# Designing a minibinder against an Imm50 family immunity protein

How does a small protein hold on to a surface that is part exposed backbone, part grease and part acid? That is the problem posed by this site on an Imm50 family immunity protein from Sphingobacterium. A strand edge offers hydrogen bonds, with hydrophobic side chains and carboxylates close beside it.

The target sequence: MLLLNIENRDIIKGIYKEKEPRLEDLTLREVSIITGLDVRLIVKFDTRDLPESLPIKWRVRNVNCVQFVVECVDVKLKIVDIIDECQHIKLEIHKEIDSKTVVFRDVFEKVVLALEVKWIYVRSIVGYTDSYEL

Our starting binder, 63 residues long: NVKDQILSWVDRFLEKISKKNPYEMDQYYEEKDGSEYLYINIVLYDKKTGKILRIIKIILRLR

Predicted structure:
């Protein structure tokens, strides 16, 4: 899903290889909205879905969490309703003819963010160690 | 109107979250290349641990 919908796929394949990270249990860390001639939206979120073969520097640090920074370009905001602590969220991306629909849902399946975007870029993928229940 | 939609969301977010979590907010204007921008930065903290839970950053071009 993510690989099919982003412009710079190689950044994900460089880390995840044949695996695609799941987008079903994320923690939303940052939301940035920038208006100008168009609207850009940048989200930072964490996943516990690790590559099958961890980079050696991540193994040495006992990395257990991966943080993605995703930029959406030429955004039309449909729903902006992130009001609660958004842990354990789901990200859905649906390809349209000339655009993509990006939807974030909370644990109750409520839409907290819905966008129509032209391009999606992954700006960063960084491993780190976070404490959480296993 | 996109600006109104975003500002309404910020108001609703702060109203709900301020009852549950500590937060910091900074708001300022900046002129850049003949345009005026409004910056809104919000940091939400975990009440129990003091860790940052979420950051919201908004840049609105006003003119």
């Amino acid at each position: 899903m993510l690989l099919l919908n982003i412009e710079n796929r190689d950044i994900i394949k460089g880390i995840y290889k044949e695996k695609e990270p799941r987008l079903e249990d994320l923690t939303l860390r940052e939301v940035s909205i920038i208006t100008g001639l168009d609207v850009r939206l940048i989200v930072k979120f964490d996943t516990r879905d690790l590559p099958e073969s961890l980079p050696i520097k991540w193994r040495v640090r006992n990395v257990n969490c991966v943080q993605f920074v995703v930029e959406c370009v030429d955004v039309k905001l449909k729903i902006v309703d992130i009001i609660d602590e958004c842990q354990h969220i789901k990200l859905e991306i649906h390809k349209e003819i000339d655009s993509k629909t990006v939807v974030f849902r909370d644990v109750f399946e409520k839409v907290v963010l819905a966008l129509e975007v032209k391009w999606i870029y992954v700006r960063s993928i960084v491993g780190y160690t976070d404490s959480y229940e296993l | 109107n996109v600006k109104d939609q975003i500002l309404s969301w910020v108001d609703r977010f702060l109203e709900k979250i301020s009852k549950k979590n500590p937060y910091e907010m900074d708001q300022y204007y900046e002129e850049k290349d003949g345009s005026e921008y409004l910056y809104i930065n919000i940091v939400l903290y975990d009440k129990k641990t003091g860790k940052i839970l979420r950051i919201i950053k908004i840049i609105l071009r006003l003119r």

Every structure here is computed, and every change in binding reflects a model's assessment of the interface, not a measurement.

At the outset, the binder's third strand pairs with the target's backbone from Arg29 to Thr35, while its first helix lies against target Ile33 and the stretch from Leu77 to Asp84. Each design makes substitutions in the best sequence so far, which we call the working design.

## K51A/I58Q

The K51A/I58Q variant looks, in prediction, like a far worse binder than the starting design. Before, binder Lys51, in a loop, only grazes target Asp130 and Ser131, and Ile58, on the third strand, grazes target Ile33. Afterwards the model cannot place the binder with confidence. Such light contacts hardly explain this, and we cannot separate the substitutions. We keep the starting design.

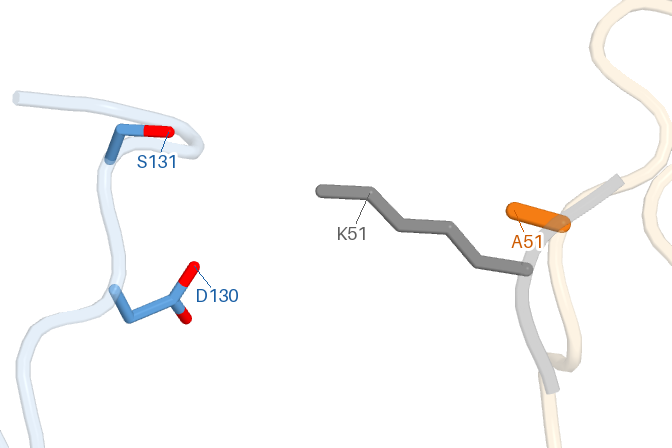
K51A near target Asp130 and Ser131, with the old side chain gray, the new one orange and target residues blue. Dashes in these pictures mark polar contacts in a single prediction; the discussion ignores those that don't recur across predictions.

## Q5W/K57V

Following Q5W/K57V, the complex shows impaired predicted binding. On the helix, Trp5 settles against target Leu77 and Val80, which glutamine only brushed. On the strand, Val57 keeps the backbone pairing but gives up lysine's salt bridge to target Glu30. That loss may outweigh the new packing, though binder residues 6 and 9 also leave target Ile33.

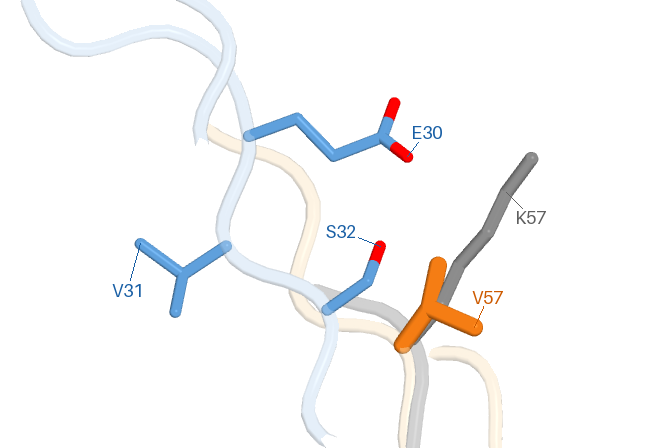
K57V beside target Glu30, Val31 and Ser32.

## W9F

Following W9F, the complex is predicted to be more stable. Phenylalanine gives up tryptophan's hydrogen bond to the target Ile82 backbone and its contacts with Ile33 and Asp81, but still packs on Val80 and Ile82. Meanwhile, binder Gln5 and Arg54 gain hydrogen bonds to target backbone, and Lys51 meets target Tyr132. Perhaps the smaller ring lets the helix seat better. This becomes the working design.

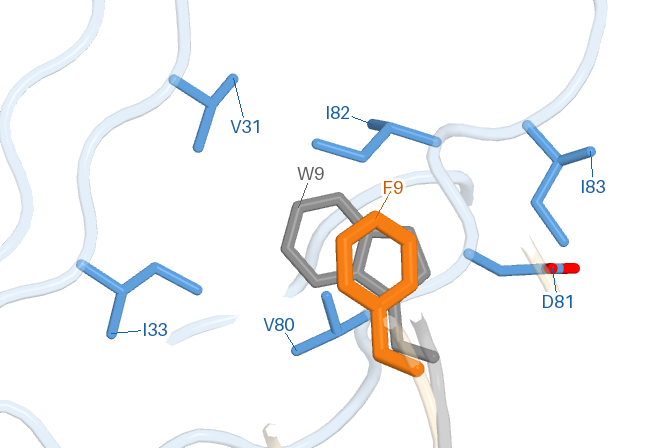
W9F among target Ile33, Val80, Asp81 and Ile82.

## R54H/R61L

It would seem that R54H/R61L leaves predicted affinity about where it was. On the strand, Arg54 hydrogen-bonds to the backbone of target residues 82 to 84; histidine keeps only the Ile83 bond but packs against target Arg29 and Cys86. Leu61 reproduces arginine's contacts with target Thr35 and Gly36. Neither arginine appears essential, but we carry neither substitution forward.

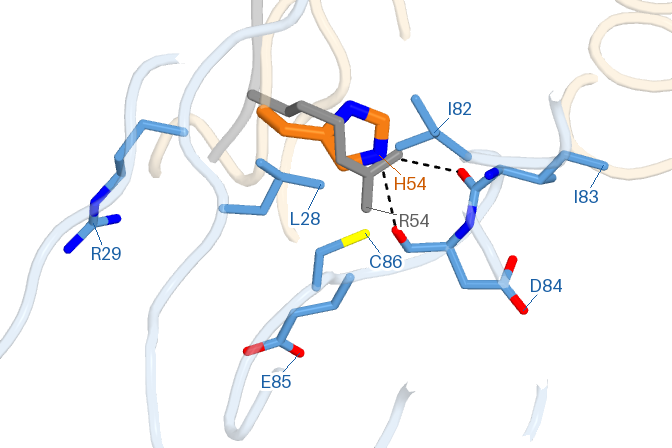
R54H with target Arg29, Ile83, Asp84 and Cys86.

## R12F/I17G

With R12F/I17G in place, the modelled target is engaged far worse than by the working design. Binder Phe12 finds target Ile83, but cannot replace arginine's salt bridge to Asp81 or its hydrogen bond to the Val80 backbone. Gly17 all but loses Ile83, and glycine tends to destabilize a helix. Either could be responsible.

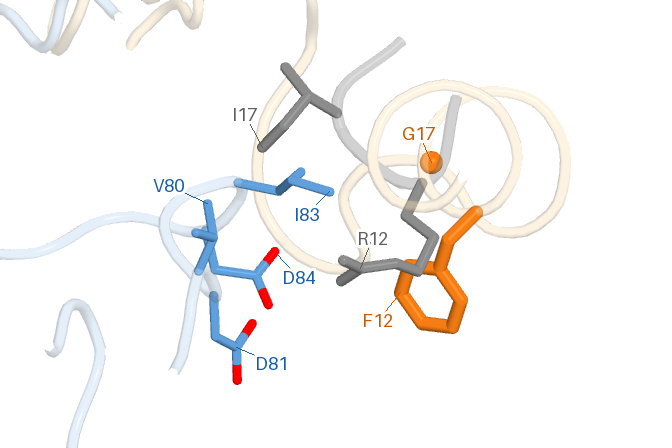
R12F/I17G facing target Val80, Asp81, Ile83 and Asp84.

## R12G/I59F

Predicted binding after R12G/I59F is far worse than that of the working design. Gly12 makes no lasting contact, while Phe59 preserves the strand's backbone bonds and its packing on target Ile34. Both designs lacking binder Arg12 fare badly, which points to its polar contacts, although both also put a glycine in the helix.

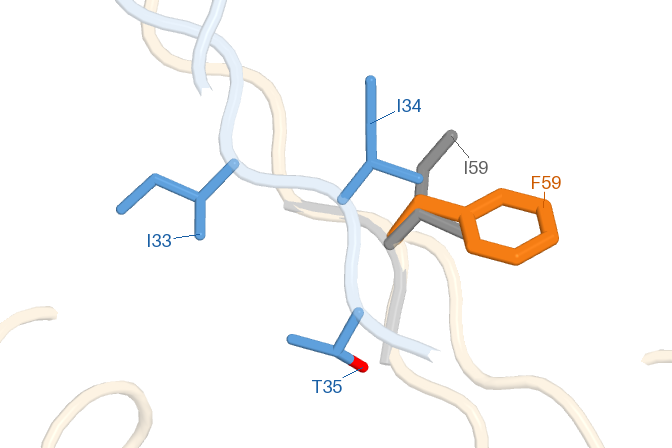
I59F alongside target Ile33, Ile34 and Thr35.

## K20H/K57M/R61Q

The K20H/K57M/R61Q variant is computed to be a worse binder than the working design. On the helix, His20 loses lysine's salt bridge to target Asp84. Met57 still packs on target Glu30 and Ser32 but has no charge to offer, and Gln61 keeps the old contacts. Losing these salt bridges to an acidic surface is the likely cost.

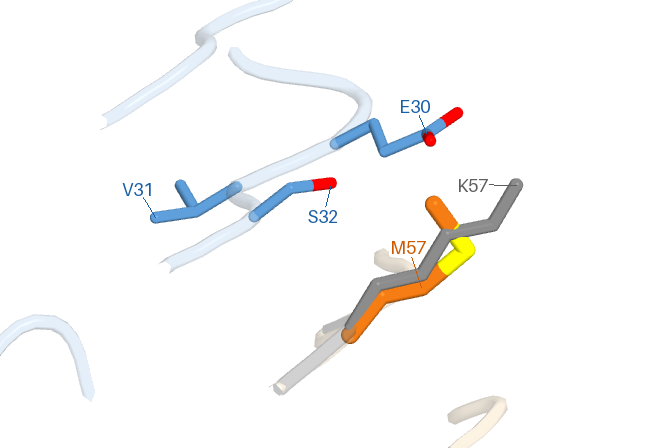
K57M beside target Glu30, Val31 and Ser32.

## I52W/R54V/I55Y

Following I52W/R54V/I55Y, the model shows impaired binding. Loop residue Trp52 now packs on target Arg29, and Val54 trades hydrogen bonds for contact with target Arg29 and Cys86. Tyr55 pairs with the target strand just as isoleucine does. Elsewhere, binder Lys51 loses its packing on target Tyr132, and Lys57 on Glu30. The added bulk may disturb its neighbors, but no single cause stands out.

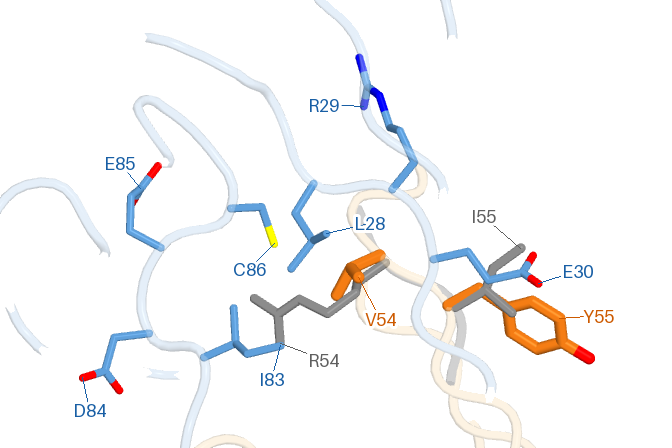
R54V/I55Y near target Arg29, Glu30 and Cys86.

## K57L

Following K57L, the modelled complex is far less stable. Here we see position 57 on its own. Leucine keeps the backbone bonds to target Val31 and Ile33 and touches Ser32, but loses both the packing and the salt bridge with Glu30. Binder Lys16 also ends up near the like-charged target Lys110. Strand pairing alone is apparently not enough, and Glu30 seems to need a polar partner.

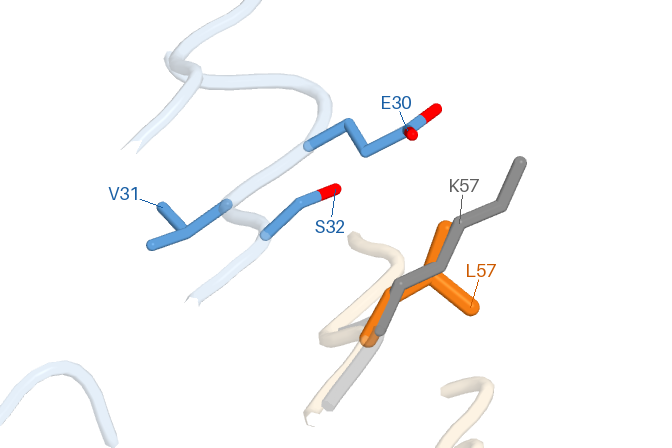
K57L beside target Glu30, Val31 and Ser32.

## K16Y/K51V

It would seem that K16Y/K51V leaves computed affinity essentially unchanged. On the helix, Tyr16 retains lysine's contact with target Ile83 and adds packing and a hydrogen bond with Asp84. Val51 rests on target Tyr132, as lysine does. Binder Ile17 slips off Ile83, and the added contacts bring no net gain, so the working design stays.

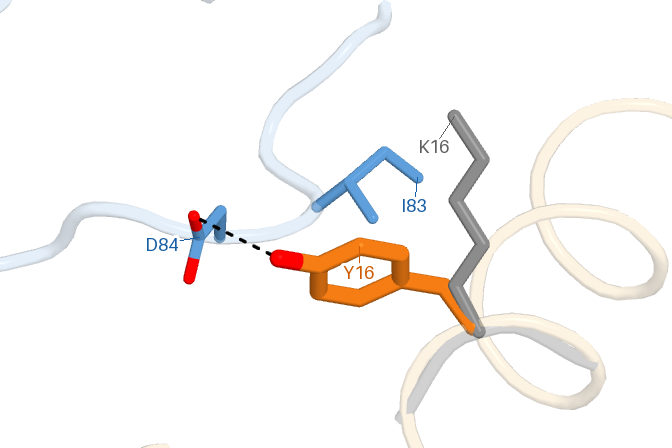
K16Y against target Ile83 and Asp84.

## V2I/L60Y

With V2I/L60Y in place, the target is predicted to be engaged worse than by the working design. At the start of the helix, Ile2 adds target Leu77 to valine's contact with Val39. Tyr60, like leucine, lies on target Thr35. However, binder Ile59 loses a hydrogen bond to Thr35, and Arg54 one to Ile82, so the larger side chains may nudge the strand out of position.

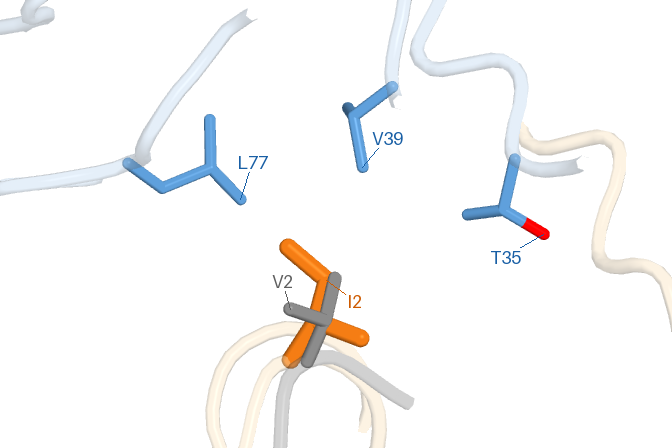
V2I near target Thr35, Val39 and Leu77.

## K57N/I58V

Predicted binding after K57N/I58V is on par with that of the working design. Asn57 replaces the salt bridge with hydrogen bonds to target Glu30 and Ser32, while the shorter Val58 draws back from target Ile33. Compare valine, methionine and leucine at 57: a hydrogen-bonding side chain seems to suffice, even without a charge. With no gain, we keep Lys57 and Ile58.

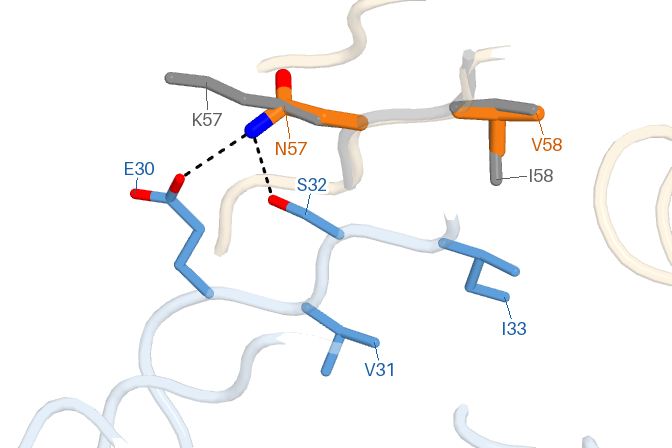
K57N/I58V along target Glu30, Ser32 and Ile33.

## T49M

The T49M variant looks like neither a better nor a worse binder in the model. Methionine reaches from the loop to pack on target Tyr132, which threonine merely skims, while binder Leu60 loses its packing on target Thr35. The two effects may cancel, or both may matter little. Thr49 stays.

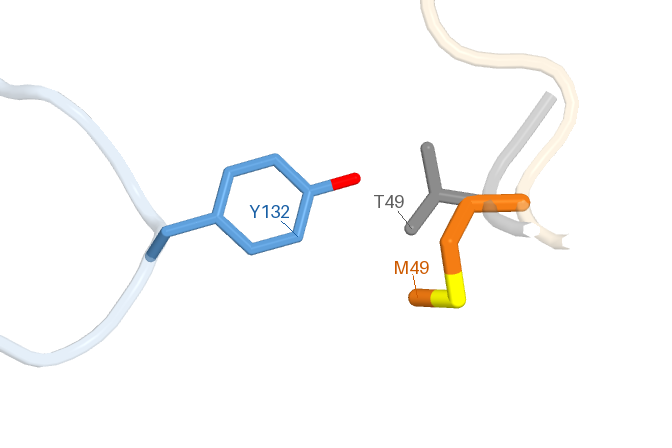
T49M next to target Tyr132.

## K51R/R61F

Following K51R/R61F, the complex shows improved predicted binding. Arg51 packs on target Tyr132 as lysine does, and Phe61 keeps the backbone hydrogen bond to target Thr35 and the packing on Gly36. The contacts therefore do not explain the gain. Flat side chains might cover these surfaces better, but we cannot credit either alone. Both enter the working design.

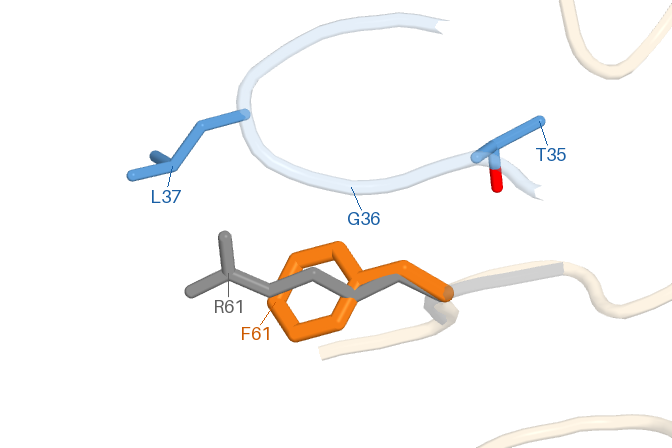
R61F by target Thr35, Gly36 and Leu37.

## I17V/R54L/I59T

Following I17V/R54L/I59T, the complex is expected to be more stable. Leu54 abandons arginine's hydrogen bonds to the target Ile83 and Asp84 backbone and packs on Leu28 and Arg29 instead. Val17 remains marginal, and Thr59 keeps isoleucine's contacts. Binder Leu53 and Ile58 gain packing on target Glu85 and Ile33, while Arg12 and Lys16 lose salt bridges. A snugger strand may be the reason, though no substitution is isolated. We carry all three forward.

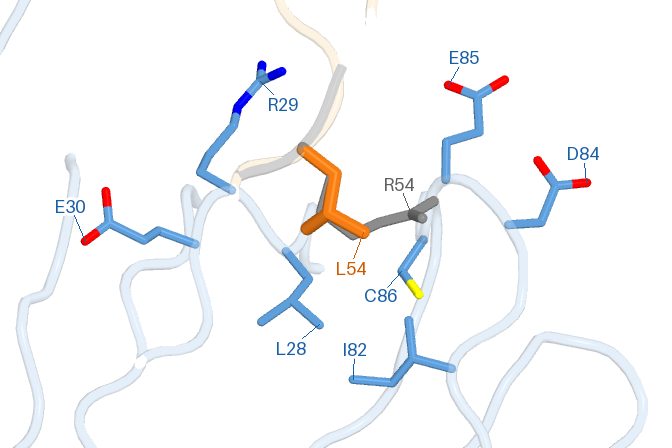
R54L among target Leu28, Arg29, Asp84 and Cys86.

## Q5N/R51D/L60I

It would seem that Q5N/R51D/L60I leaves predicted affinity lower. The shorter Asn5 loses glutamine's packing and hydrogen bond with target Leu77. In the working design, Arg51 lies on target Tyr132 and forms a salt bridge with Asp130, despite the nearby positive Arg29; aspartate keeps none of this. Ile60 stays peripheral. Either loss could explain the decline.

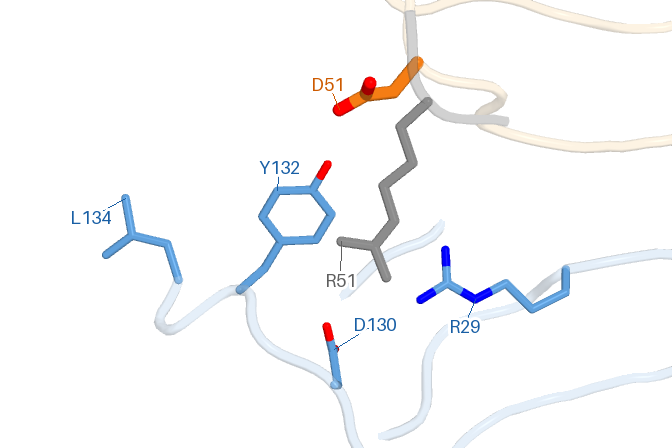
R51D near target Arg29, Asp130 and Tyr132.

## F61Y

With F61Y in place, the modelled target is engaged about as well as by the working design. Tyrosine makes the same contacts with target Thr35 and Gly36, and its hydroxyl finds no evident partner. The hydrogen bond here comes from the binder's backbone, which probably explains the tolerance. We keep Phe61.

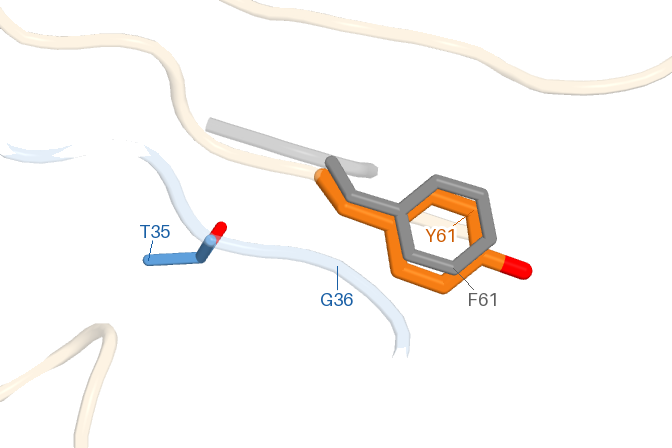
F61Y by target Thr35 and Gly36.

## I6F

Predicted binding after I6F is far worse than that of the working design. The ring touches more of the target, adding Thr35 and Val39 to Ile33 and Leu77. But along the helix, binder Gln5 and Arg12 lose their hydrogen bonds to target backbone, and Phe9 leaves target Ile82. The likely reading is that an oversized side chain wedges the helix away.

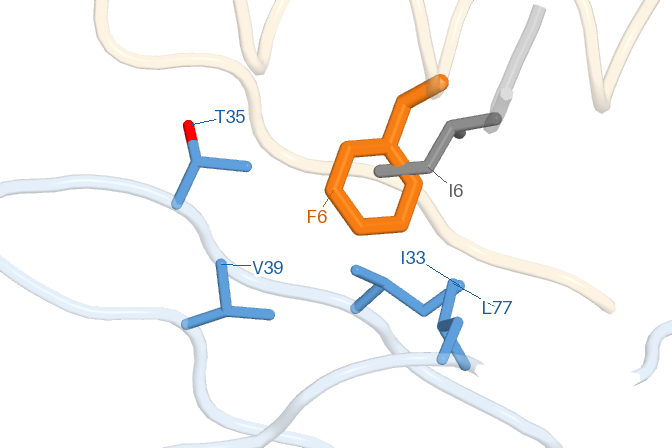
I6F among target Ile33, Thr35, Val39 and Leu77.

## F9L

The F9L variant looks like a worse binder than the working design, by prediction. Leucine holds target Val80 but no longer reaches Ile82, and binder Arg12 loses its hydrogen bond to the Val80 backbone. With tryptophan also behind phenylalanine, this position seems to favor an intermediate size.

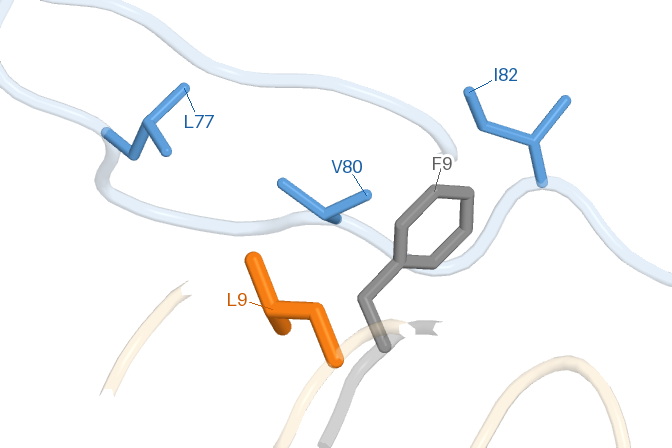
F9L facing target Leu77, Val80 and Ile82.

## What this target wants

The best design carries W9F/I17V/K51R/R54L/I59T/R61F. It is predicted to bind far better than the starting design, with a confidently modelled interface.

Its sequence: NVKDQILSFVDRFLEKVSKKNPYEMDQYYEEKDGSEYLYINIVLYDKKTGRILLIIKITLFLR

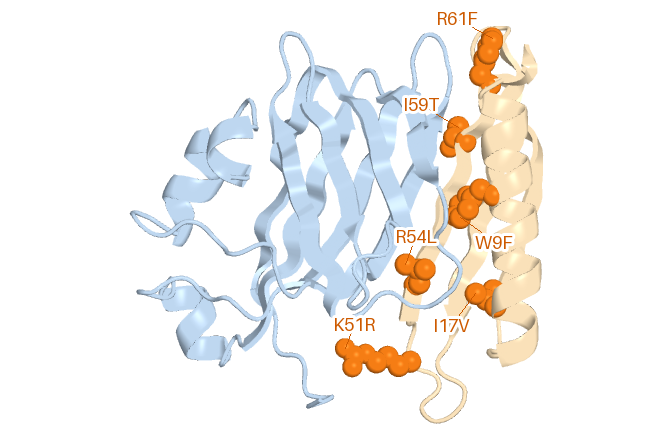
The final complex, with the target pale blue, the binder pale orange and side chains that differ from the start as orange spheres.

The predictions favor a binder that extends the target's sheet, pairing binder residues 55, 57 and 59 with the backbone from Arg29 to Thr35. Position 57 needs a polar side chain for target Glu30, with lysine or asparagine serving. Position 61 is more forgiving, and leucine at 54, against target Leu28 and Arg29, belongs to an improved combination.

On the helix, they favor fit over bulk: isoleucine at 6 against target Ile33 and Leu77, and phenylalanine at 9 across Val80 and Ile82. Less certainly, since these were only changed in combination, they favor Gln5 and Arg12 bonding to target backbone, Lys20 facing target Asp84, and Arg51 meeting target Asp130 and Tyr132.

The predictions argue against a hydrophobic residue at 57, phenylalanine at 6 and leucine at 9, and more tentatively against glycine in the helix and an acid at 51. An added contact seems worth little here if it displaces the ones around it.